# A minibinder against an Actinomycetes heme-binding protein

The target is a heme-binding protein from Actinomycetes, possibly one domain of a longer chain.

Target sequence: MTQQQPFTVIRIYPDFELRHYPKYVLVQAAIESNFATGANLGFRPLFRFITGDNATSTKYSMTAPVIQEEKGATSQVVSFVLPDGVDEATVPLPRDGTVTITRVAPHEAAVQAFSGGWKEKRVRERASRLLIAVRREGLSPRGTPYFARFDPPWKPGFLKHNEVLVRLDSTE

Starting minibinder: GLRRRYRRFARRLRRRLSPEMVARVLRGLLADLARAAPEDREDVLAEREGYEDQYEEYDLELEMQRQ

Predicted structure:
């Protein structure tokens, strides 16, 4: 059973769920590609990191979700979330130059779940809808939406659990 | 056509992946193809073809867990 990134539900709105995410550590791969190609190309360096391709040969369990964020039309960041309870001070340096470690402070996020395959068009439509819904409720998005995959790539689309998320501005 | 492209994909998977992983990938793909509108079927197959590195890494990890 794959550990899931922890969160608590603050409030349920008609079109999204407001969550609190405690702090977490990301292993991130920066890939110059489109969304679909980035998902595939980013996976291998991250997977190798958690199976020991790092300065101390430390292994980590794979968790859910796998996160993907577009940084531009041809720039993708794919991330694994390290298991809850990992001591941040012990996380080794990556050996792969495309891989970085990012410590994320606690934050709120608006989240909408959806099923289906991981097609770019579907994800972007859901991201657009989420932003509209968040603003309609008077909340302030911080940054752009990102995408979370909870299932392996072979799972049928109708059984997949996907999420689109946007962090919220904690300042007025 | 789509049938020939599917067969070529399946042959490629069998060369790269364990029989168990091939079955997982093809079972999921066939389920998606069966539900897809005719005009979407090439896109469904193309999406699955795009994850070959992921299948490979998962396959290696699953084999290691059996030991």
């Amino acid at each position: 059973m794959t550990q899931q990134q922890p969160f608590t539900v603050i409030r349920i709105y008609p079109d999204f769920e407001l969550r609190h995410y405690p702090k977490y550590v990301l292993v991130q791969a920066a890939i110059e590609s489109n969304f679909a190609t980035g998902a595939n190309l980013g996976f291998r360096p991250l997977f190798r990191f958690i199976t020991g391709d790092n300065a101390t040969s430390t292994k980590y369990s794979m968790t859910a979700p796998v996160i993907q964020e577009e940084k531009g039309a041809t720039s993708q960041v794919v991330s694994f979330v390290l298991p809850d309870g990992v001591d941040e001070a012990t996380v080794p340096l990556p050996r792969d130059g495309t891989v970085t470690i990012t410590r994320v402070a606690p934050h709120e996020a608006a989240v909408q779940a959806f099923s289906g395959g991981w097609k770019e068009k579907r994800v972007r439509e859901r991201a657009s809808r989420l932003l509209i819904a968040v603003r309609r409720e008077g909340l302030s998005p911080r940054g752009t939406p990102y995408f979370a995959r909870f299932d392996p790539p072979w799972k049928p689309g109708f059984l997949k659990h996907n999420e689109v998320l946007v962090r919220l501005d904690s300042t007025e | 056509g789509l049938r020939r492209r599917y067969r070529r994909f399946a042959r490629r998977l069998r060369r790269r992946l364990s029989p168990e992983m091939v079955a997982r990938v093809l079972r999921g793909l066939l389920a998606d193809l069966a539900r897809a509108a005719p005009e979407d079927r090439e896109d469904v197959l193309a999406e699955r073809e795009g994850y070959e590195d992921q299948y490979e890494e998962y396959d290696l990890e699953l084999e290691m867990q059996r030991q």

All structures here are computer models, and whether each change strengthens, weakens or preserves binding was likewise judged by computation, not by experiment.

## The second and third helices against F43, F47 and W118

The first design carries three replacements in the binder: R35Q on its second helix, and Q54N and E57F on its third. Together they are predicted to impair binding severely, so the starting design is kept. Q35 still rests against the target's F158, as R35 did. N54 keeps the hydrogen bond from its backbone to the target's N40, but its shorter side chain no longer reaches F43 and P153. F57 stays against F43, R44 and F47, yet it cannot form the salt bridges that E57 made with R44 and R48. Lost charge pairing is a likely contributor, though the three changes cannot be separated.

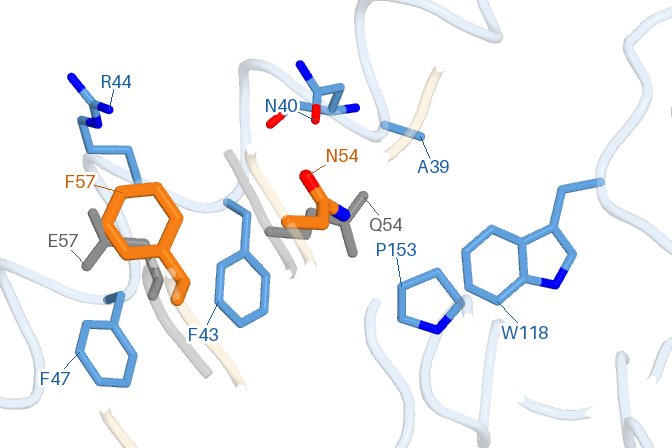
E57F and Q54N beside the target's F43, R44, F47 and N40, with old side chains in gray, new ones in orange and target residues in blue. Here and below, any dashes link polar atoms that lie close in one sampled model; the text follows the consensus of the predictions, so the two can differ.

The next design combines R35W with E47F and Y51Q, the latter two on the third helix. It underperforms the starting design in silico by a wide margin and is dropped. In the starting design, E47 lies against the target's G117 and W118 and its side chain hydrogen-bonds to the backbone of W118, while Y51 contacts W118 and P153. The model of the variant does not settle on a reliable placement, so its new contacts cannot be read. Phenylalanine cannot replace the polar contact of E47, which may matter here, but no single replacement can be blamed.

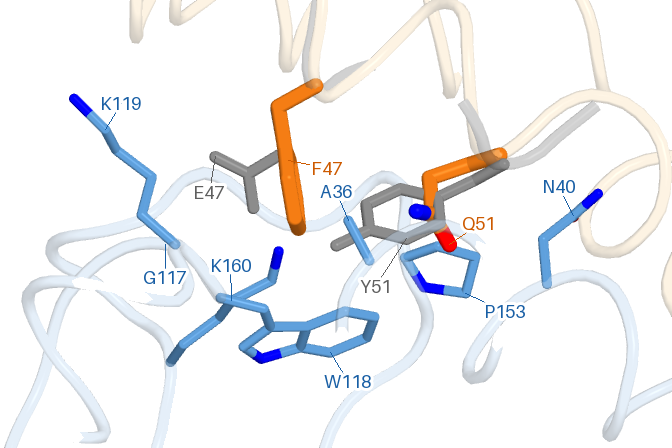
E47F and Y51Q laid onto the earlier design's pose, near the target's G117, W118 and P153.

E61Y is tested alone, near the end of the third helix. This replacement is predicted to be deleterious, and E61 stays. The contacts do not explain why: E61 touches only the target's F47, whereas Y61 touches F47 and M62 and adds a side-chain hydrogen bond to the backbone of M62. A fuller set of modelled contacts does not guarantee a better prediction.

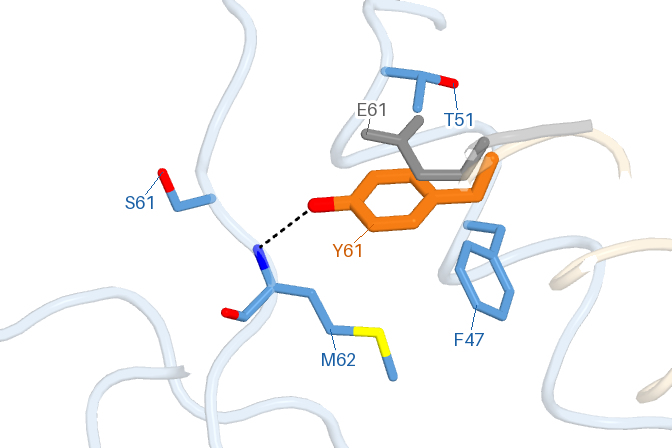
E61Y beside the target's F47 and M62.

Another single replacement, E47W, puts a large aromatic ring where E47 meets the loop around W118. It is predicted to be strongly deleterious, and the starting design remains the best so far. No dependable pose emerges, so there are no new contacts to compare with the old ones to G117 and W118. Tryptophan removes the acid and adds much bulk, and either could be the cause. Because nothing else changes, the loss does belong to this position.

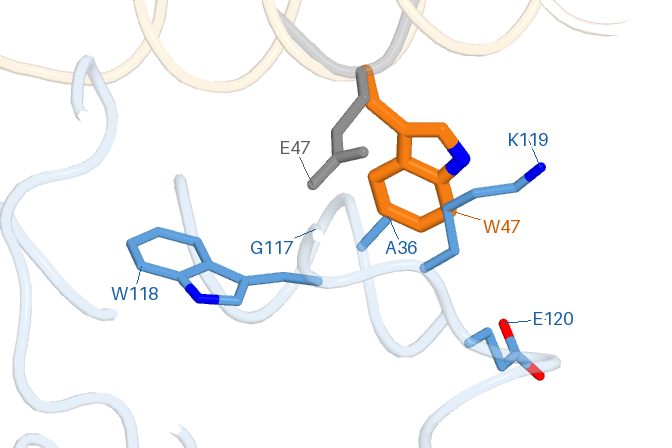
E47W laid onto the earlier design's pose, near the target's G117, W118 and K119.

V25F, D43Q and E47S are introduced together, the first on the second helix and the others on the third. In silico, this design falls far behind the starting one and is not carried forward. V25 only grazes the target's W154, while D43 forms a salt bridge with K119. Glutamine is neutral and cannot keep that salt bridge, and serine is much shorter than the glutamate it replaces at 47. These losses may add up, but the binding pose is again unreliable and the contributions remain mixed.

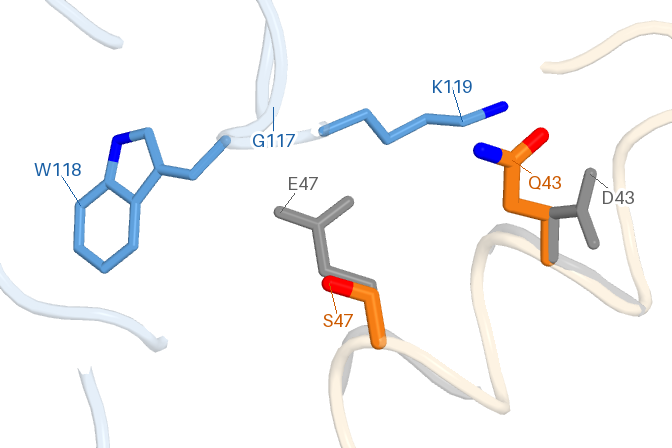
E47S and D43Q laid onto the earlier design's pose, near the target's G117, W118 and K119.

## Around W154, F158 and N40

R48Y changes one residue on the third helix, facing the loop that holds W154 and K155. The replacement is predicted to improve binding and is carried forward, making this the best design so far. R48 hydrogen-bonds through its side chain to the backbone of K155 but lies close to K160, another positive charge. Y48 gives up that hydrogen bond and rests against W154 instead. Exchanging a repulsive charge for contact between aromatic residues plausibly accounts for the gain.

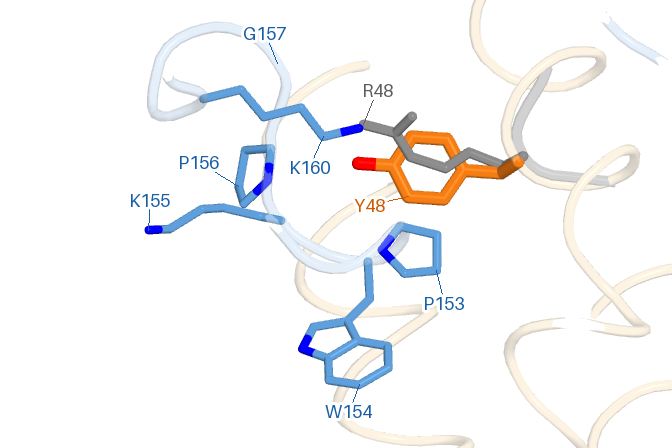
R48Y beside the target's W154, K155 and K160.

R35I, on the second helix, is tried on this improved background. It is predicted to be neutral, and R35 is retained. Both the long, charged arginine and the smaller, greasy isoleucine lie against the target's F158. That shared contact may be most of what the position offers, with the charge adding little.

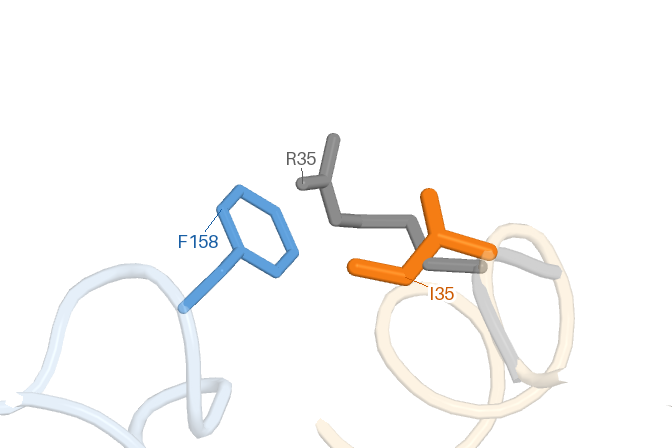
R35I beside the target's F158.

With D53E, the acid on the third helix grows slightly longer. Predicted binding is essentially unchanged, so D53 stays. D53 contacts N40 and R44, hydrogen-bonds to N40 through both its backbone and its side chain, and pairs with the charge of R44. E53 keeps the backbone hydrogen bond, the contact with N40 and the salt bridge, but loses the side-chain hydrogen bond and the packing against R44. The preserved negative charge may explain the tolerance.

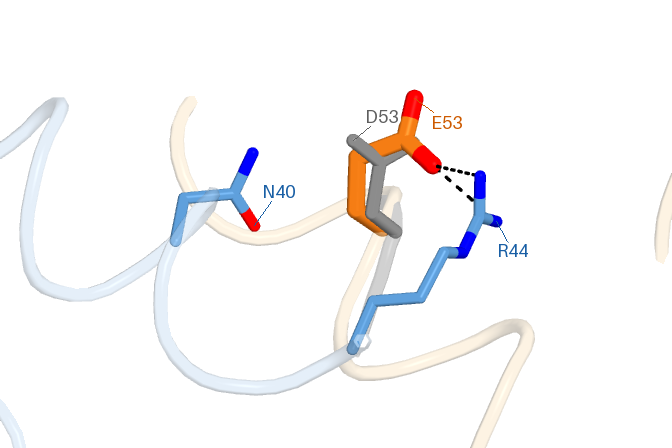
D53E beside the target's N40 and R44.

## The proline-rich loop and the N40 corner

A31L and D32G on the second helix are joined by E47P on the third. This design is predicted to bind far less well than the best so far and is set aside. L31 keeps the contact of A31 with the target's P156 and adds F158. G32 has no side chain with which to hold D32's hydrogen bond to the backbone of G157, and hardly meets P156. P47 has no lasting contact with the target. Y58 gains P152, but D53 loses all its contacts with N40. Proline tends to disrupt helices, which may contribute, but the result belongs to the combination.

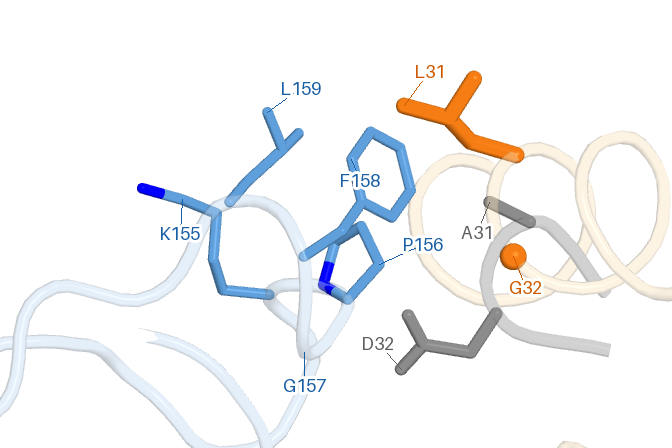
D32G and A31L beside the target's P156, G157 and F158.

R35Y, Y55Q and Y58R come next, the last two removing aromatic rings from the third helix. The combination is predicted to be strongly deleterious, so the best design so far is unchanged. Y55 lies against the target's P153, and Y58 sits among F43, M62, P153 and W154. No trustworthy pose is found for the variant. An arginine in place of Y58 puts a charge in largely nonpolar surroundings, a plausible source of trouble, although the other two replacements may share in it.

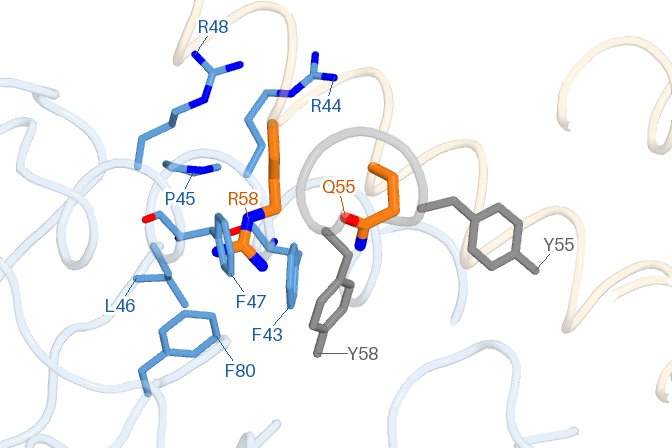
Y58R and Y55Q laid onto the earlier design's pose, near the target's F43, R44 and F47.

The following design carries R41W, E52D and E57Y, all on the third helix. It underperforms the best design so far in silico and is rejected. Position 41 has no lasting contact with the target before or after, and position 52 only skirts N40. Y57 still covers F43, R44 and F47, but a hydrogen bond to R44 replaces the salt bridges with R44 and R48. V25 gains contact with W154 and Y58 with P152. Against this, D53 loses its side-chain hydrogen bond to N40 and its packing against R44, and E56 loses its salt bridge with R44. Weaker charge pairing around R44 may outweigh the gains, but E57Y cannot be judged alone.

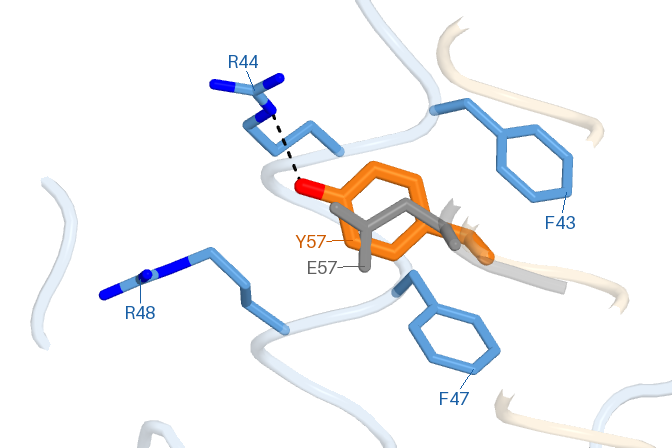
E57Y beside the target's F43, R44, F47 and R48.

Q54R changes only the third-helix residue between N40 and P153. Predicted binding drops sharply, and Q54 is kept. The side chain of Q54 hydrogen-bonds to the backbone of A39, its own backbone does so to N40, and it packs against F43 and P153. R54 touches N40 and F43 but loses both hydrogen bonds and P153, and it approaches R149. D53 also loses its contacts with N40, while V25 gains W154 and Y58 gains P152. Repulsion between the two arginines is a reasonable explanation.

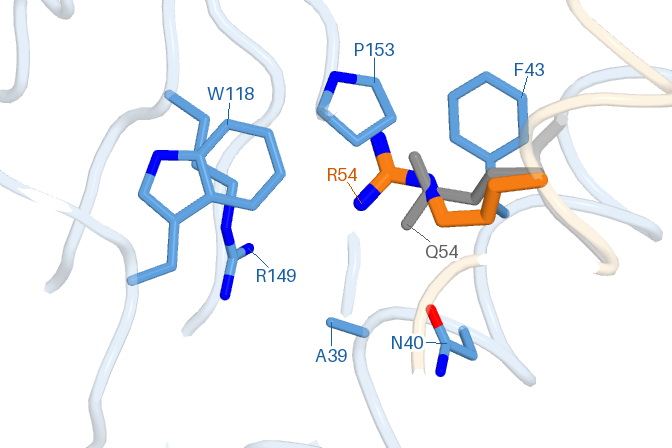
Q54R beside the target's N40, F43, R149 and P153.

A31L now appears alone on the second helix. It is predicted to be neutral, and A31 remains. Alanine and leucine both rest against the target's P156, so the larger side chain seems to fit without adding much. On this evidence, A31L is unlikely to be the main fault in the earlier combination with D32G and E47P.

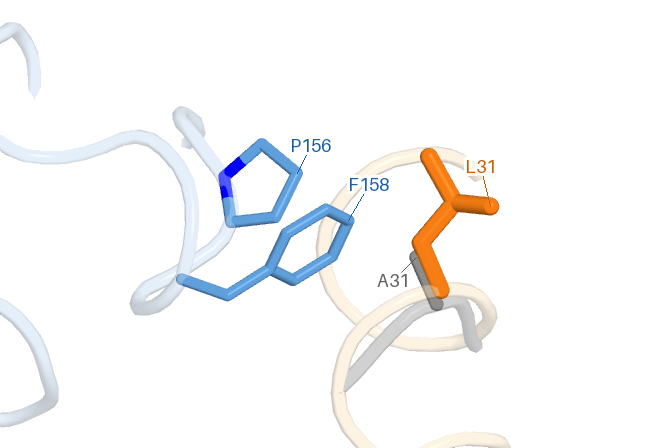
A31L beside the target's P156 and F158.

## The F47 and M62 end, and back to the W118 loop

Three glutamates on the third helix change together: E56Y, E57Y and E61Y. This design outperforms the previous best in silico and replaces it. E56 loses its salt bridge with R44, and Y56 finds no stable partner on the target. Y57 stays against F43, R44 and F47 and hydrogen-bonds to R44. Y61 covers F47 and M62, with a side-chain hydrogen bond to the backbone of M62. Nearby, Y58 gains P152, L60 gains F47 and M64 gains T51, while D53 loses its packing and salt bridge with R44. Broader nonpolar contact may compensate for the lost charge pairs. The credit belongs to the trio, since E61Y alone looked harmful on the starting design.

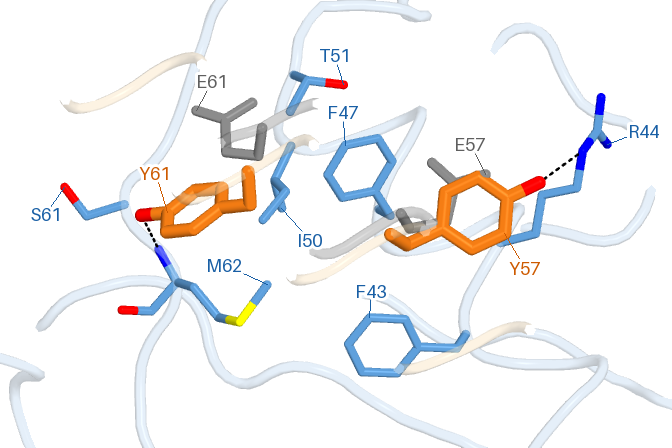
E57Y and E61Y beside the target's F43, R44, F47 and M62.

E47R returns to the W118 loop and reverses the charge there. The replacement is predicted to impair binding, and E47 is kept. E47 lies against G117 and hydrogen-bonds through its side chain to the backbone of W118; R47 holds neither contact. Q54 gains packing against N40, which does not make up the difference. As with the other replacements at this position, the acid is gone, and its loss may be what matters.

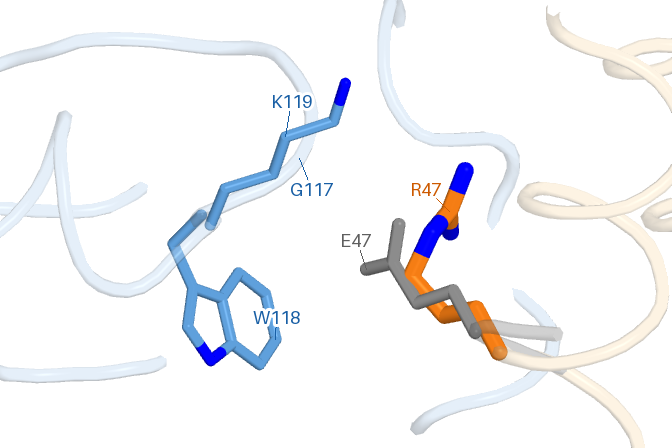
E47R beside the target's G117, W118 and K119.

Y61L tests the new tyrosine near the end of the third helix. Predicted binding stays about the same, so Y61 is retained. Leucine still covers F47 and M62 but loses the hydrogen bond to the backbone of M62. Nonpolar contact may therefore count for more here than that hydrogen bond.

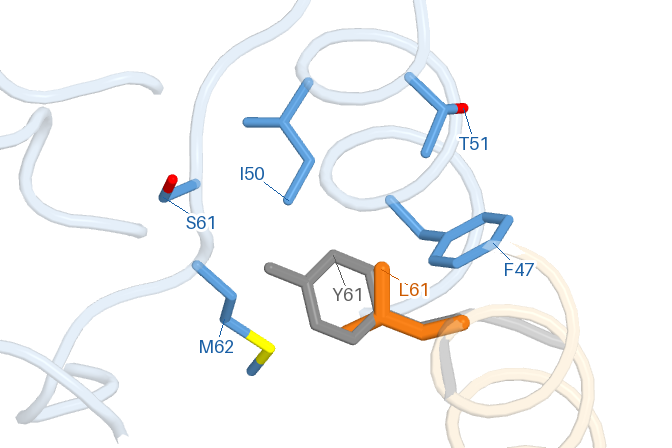
Y61L beside the target's F47 and M62.

V25F enlarges a second-helix side chain at the edge of W154. Alone, it is predicted to be strongly deleterious, and V25 stays. F25 comes no closer to W154 than V25 did. Around it, Y48 loses W154, Y51 loses W118 and Q54 loses P153, with only a new contact between Q54 and N40 in return. The larger ring may crowd its neighbours out of place.

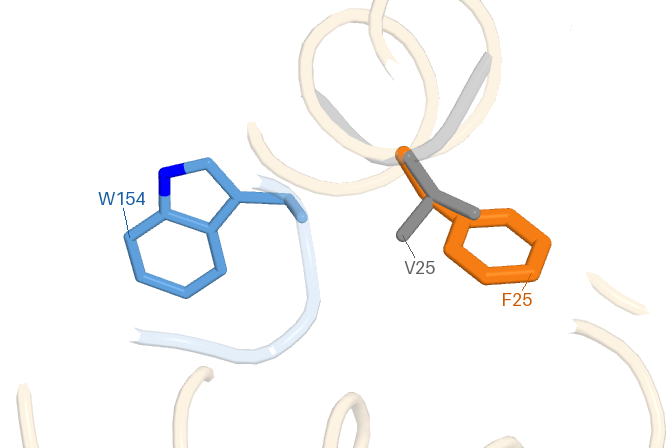
V25F beside the target's W154.

E47P, Y55Q and Y58F are combined on the third helix. This design is predicted to bind much more weakly than the best so far, which remains in place. Before the change, E47 holds the W118 loop, Y55 lies against P153 and W154, and Y58 touches F43, M62, P152, P153 and W154. The variant has no reliable pose. Y58F removes only a hydroxyl group, while E47P loses the acid and Y55Q an aromatic ring, so the latter two are the likelier causes, though this is not isolated.

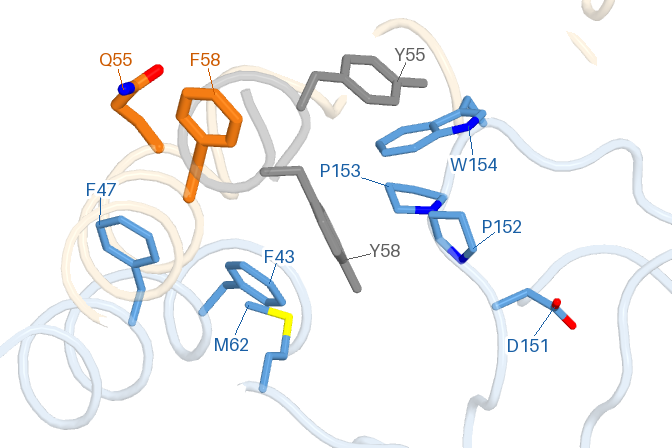
Y58F and Y55Q laid onto the earlier design's pose, near the target's F43, M62, P153 and W154.

The overall best design therefore carries R48Y, E56Y, E57Y and E61Y, and is predicted to bind better than the starting one.

Final design: GLRRRYRRFARRLRRRLSPEMVARVLRGLLADLARAAPEDREDVLAEYEGYEDQYYYYDLYLEMQRQ

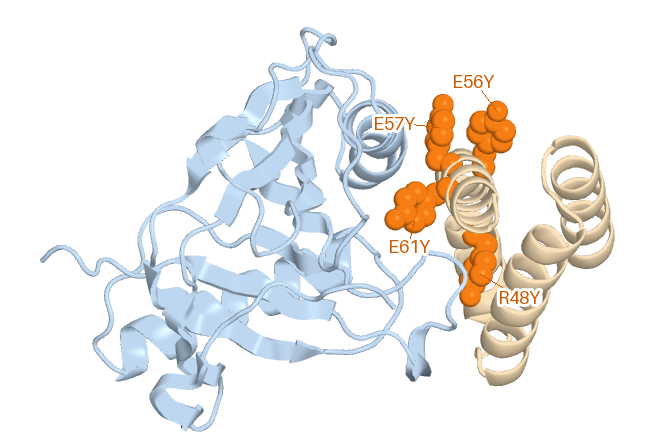
The whole final complex, with the target in pale blue, the binder in pale orange and the side chains that differ from the start as orange spheres.

## What this target wants from a binder

The predictions favor a third helix that presents aromatic side chains to the target's nonpolar patches. Y48 meets W154, Y55 and Y58 cover P153 and W154, and Y57 and Y61 extend the contact over F43, F47 and M62. Support is clearest for Y48, which was tested alone. Y57 and Y61 earn their place only alongside Y56, and leucine serves equally well at 61 in that setting. Y51, Y55 and Y58 were changed only in failing combinations, so their importance is likely but unproven.

Between these rings, a few polar residues appear to matter. Position 47 favors glutamate, which reaches the backbone of W118: tryptophan and arginine each fail alone, and phenylalanine, serine and proline appear only in designs that fail. Position 54 favors glutamine near A39 and N40; arginine is harmful alone, and asparagine is found only in a failing combination. Position 53 accepts either acid. D32 and D43 make sensible polar contacts with G157 and K119, but neither was tested separately.

On the second helix, the predictions favor a small residue at 25, where phenylalanine is costly. Position 31 accepts alanine or leucine against P156, and position 35 accepts arginine or isoleucine against F158. What to avoid follows from this: added positive charge near R149 or K160, bulk at position 25, and any loss of the glutamate facing W118.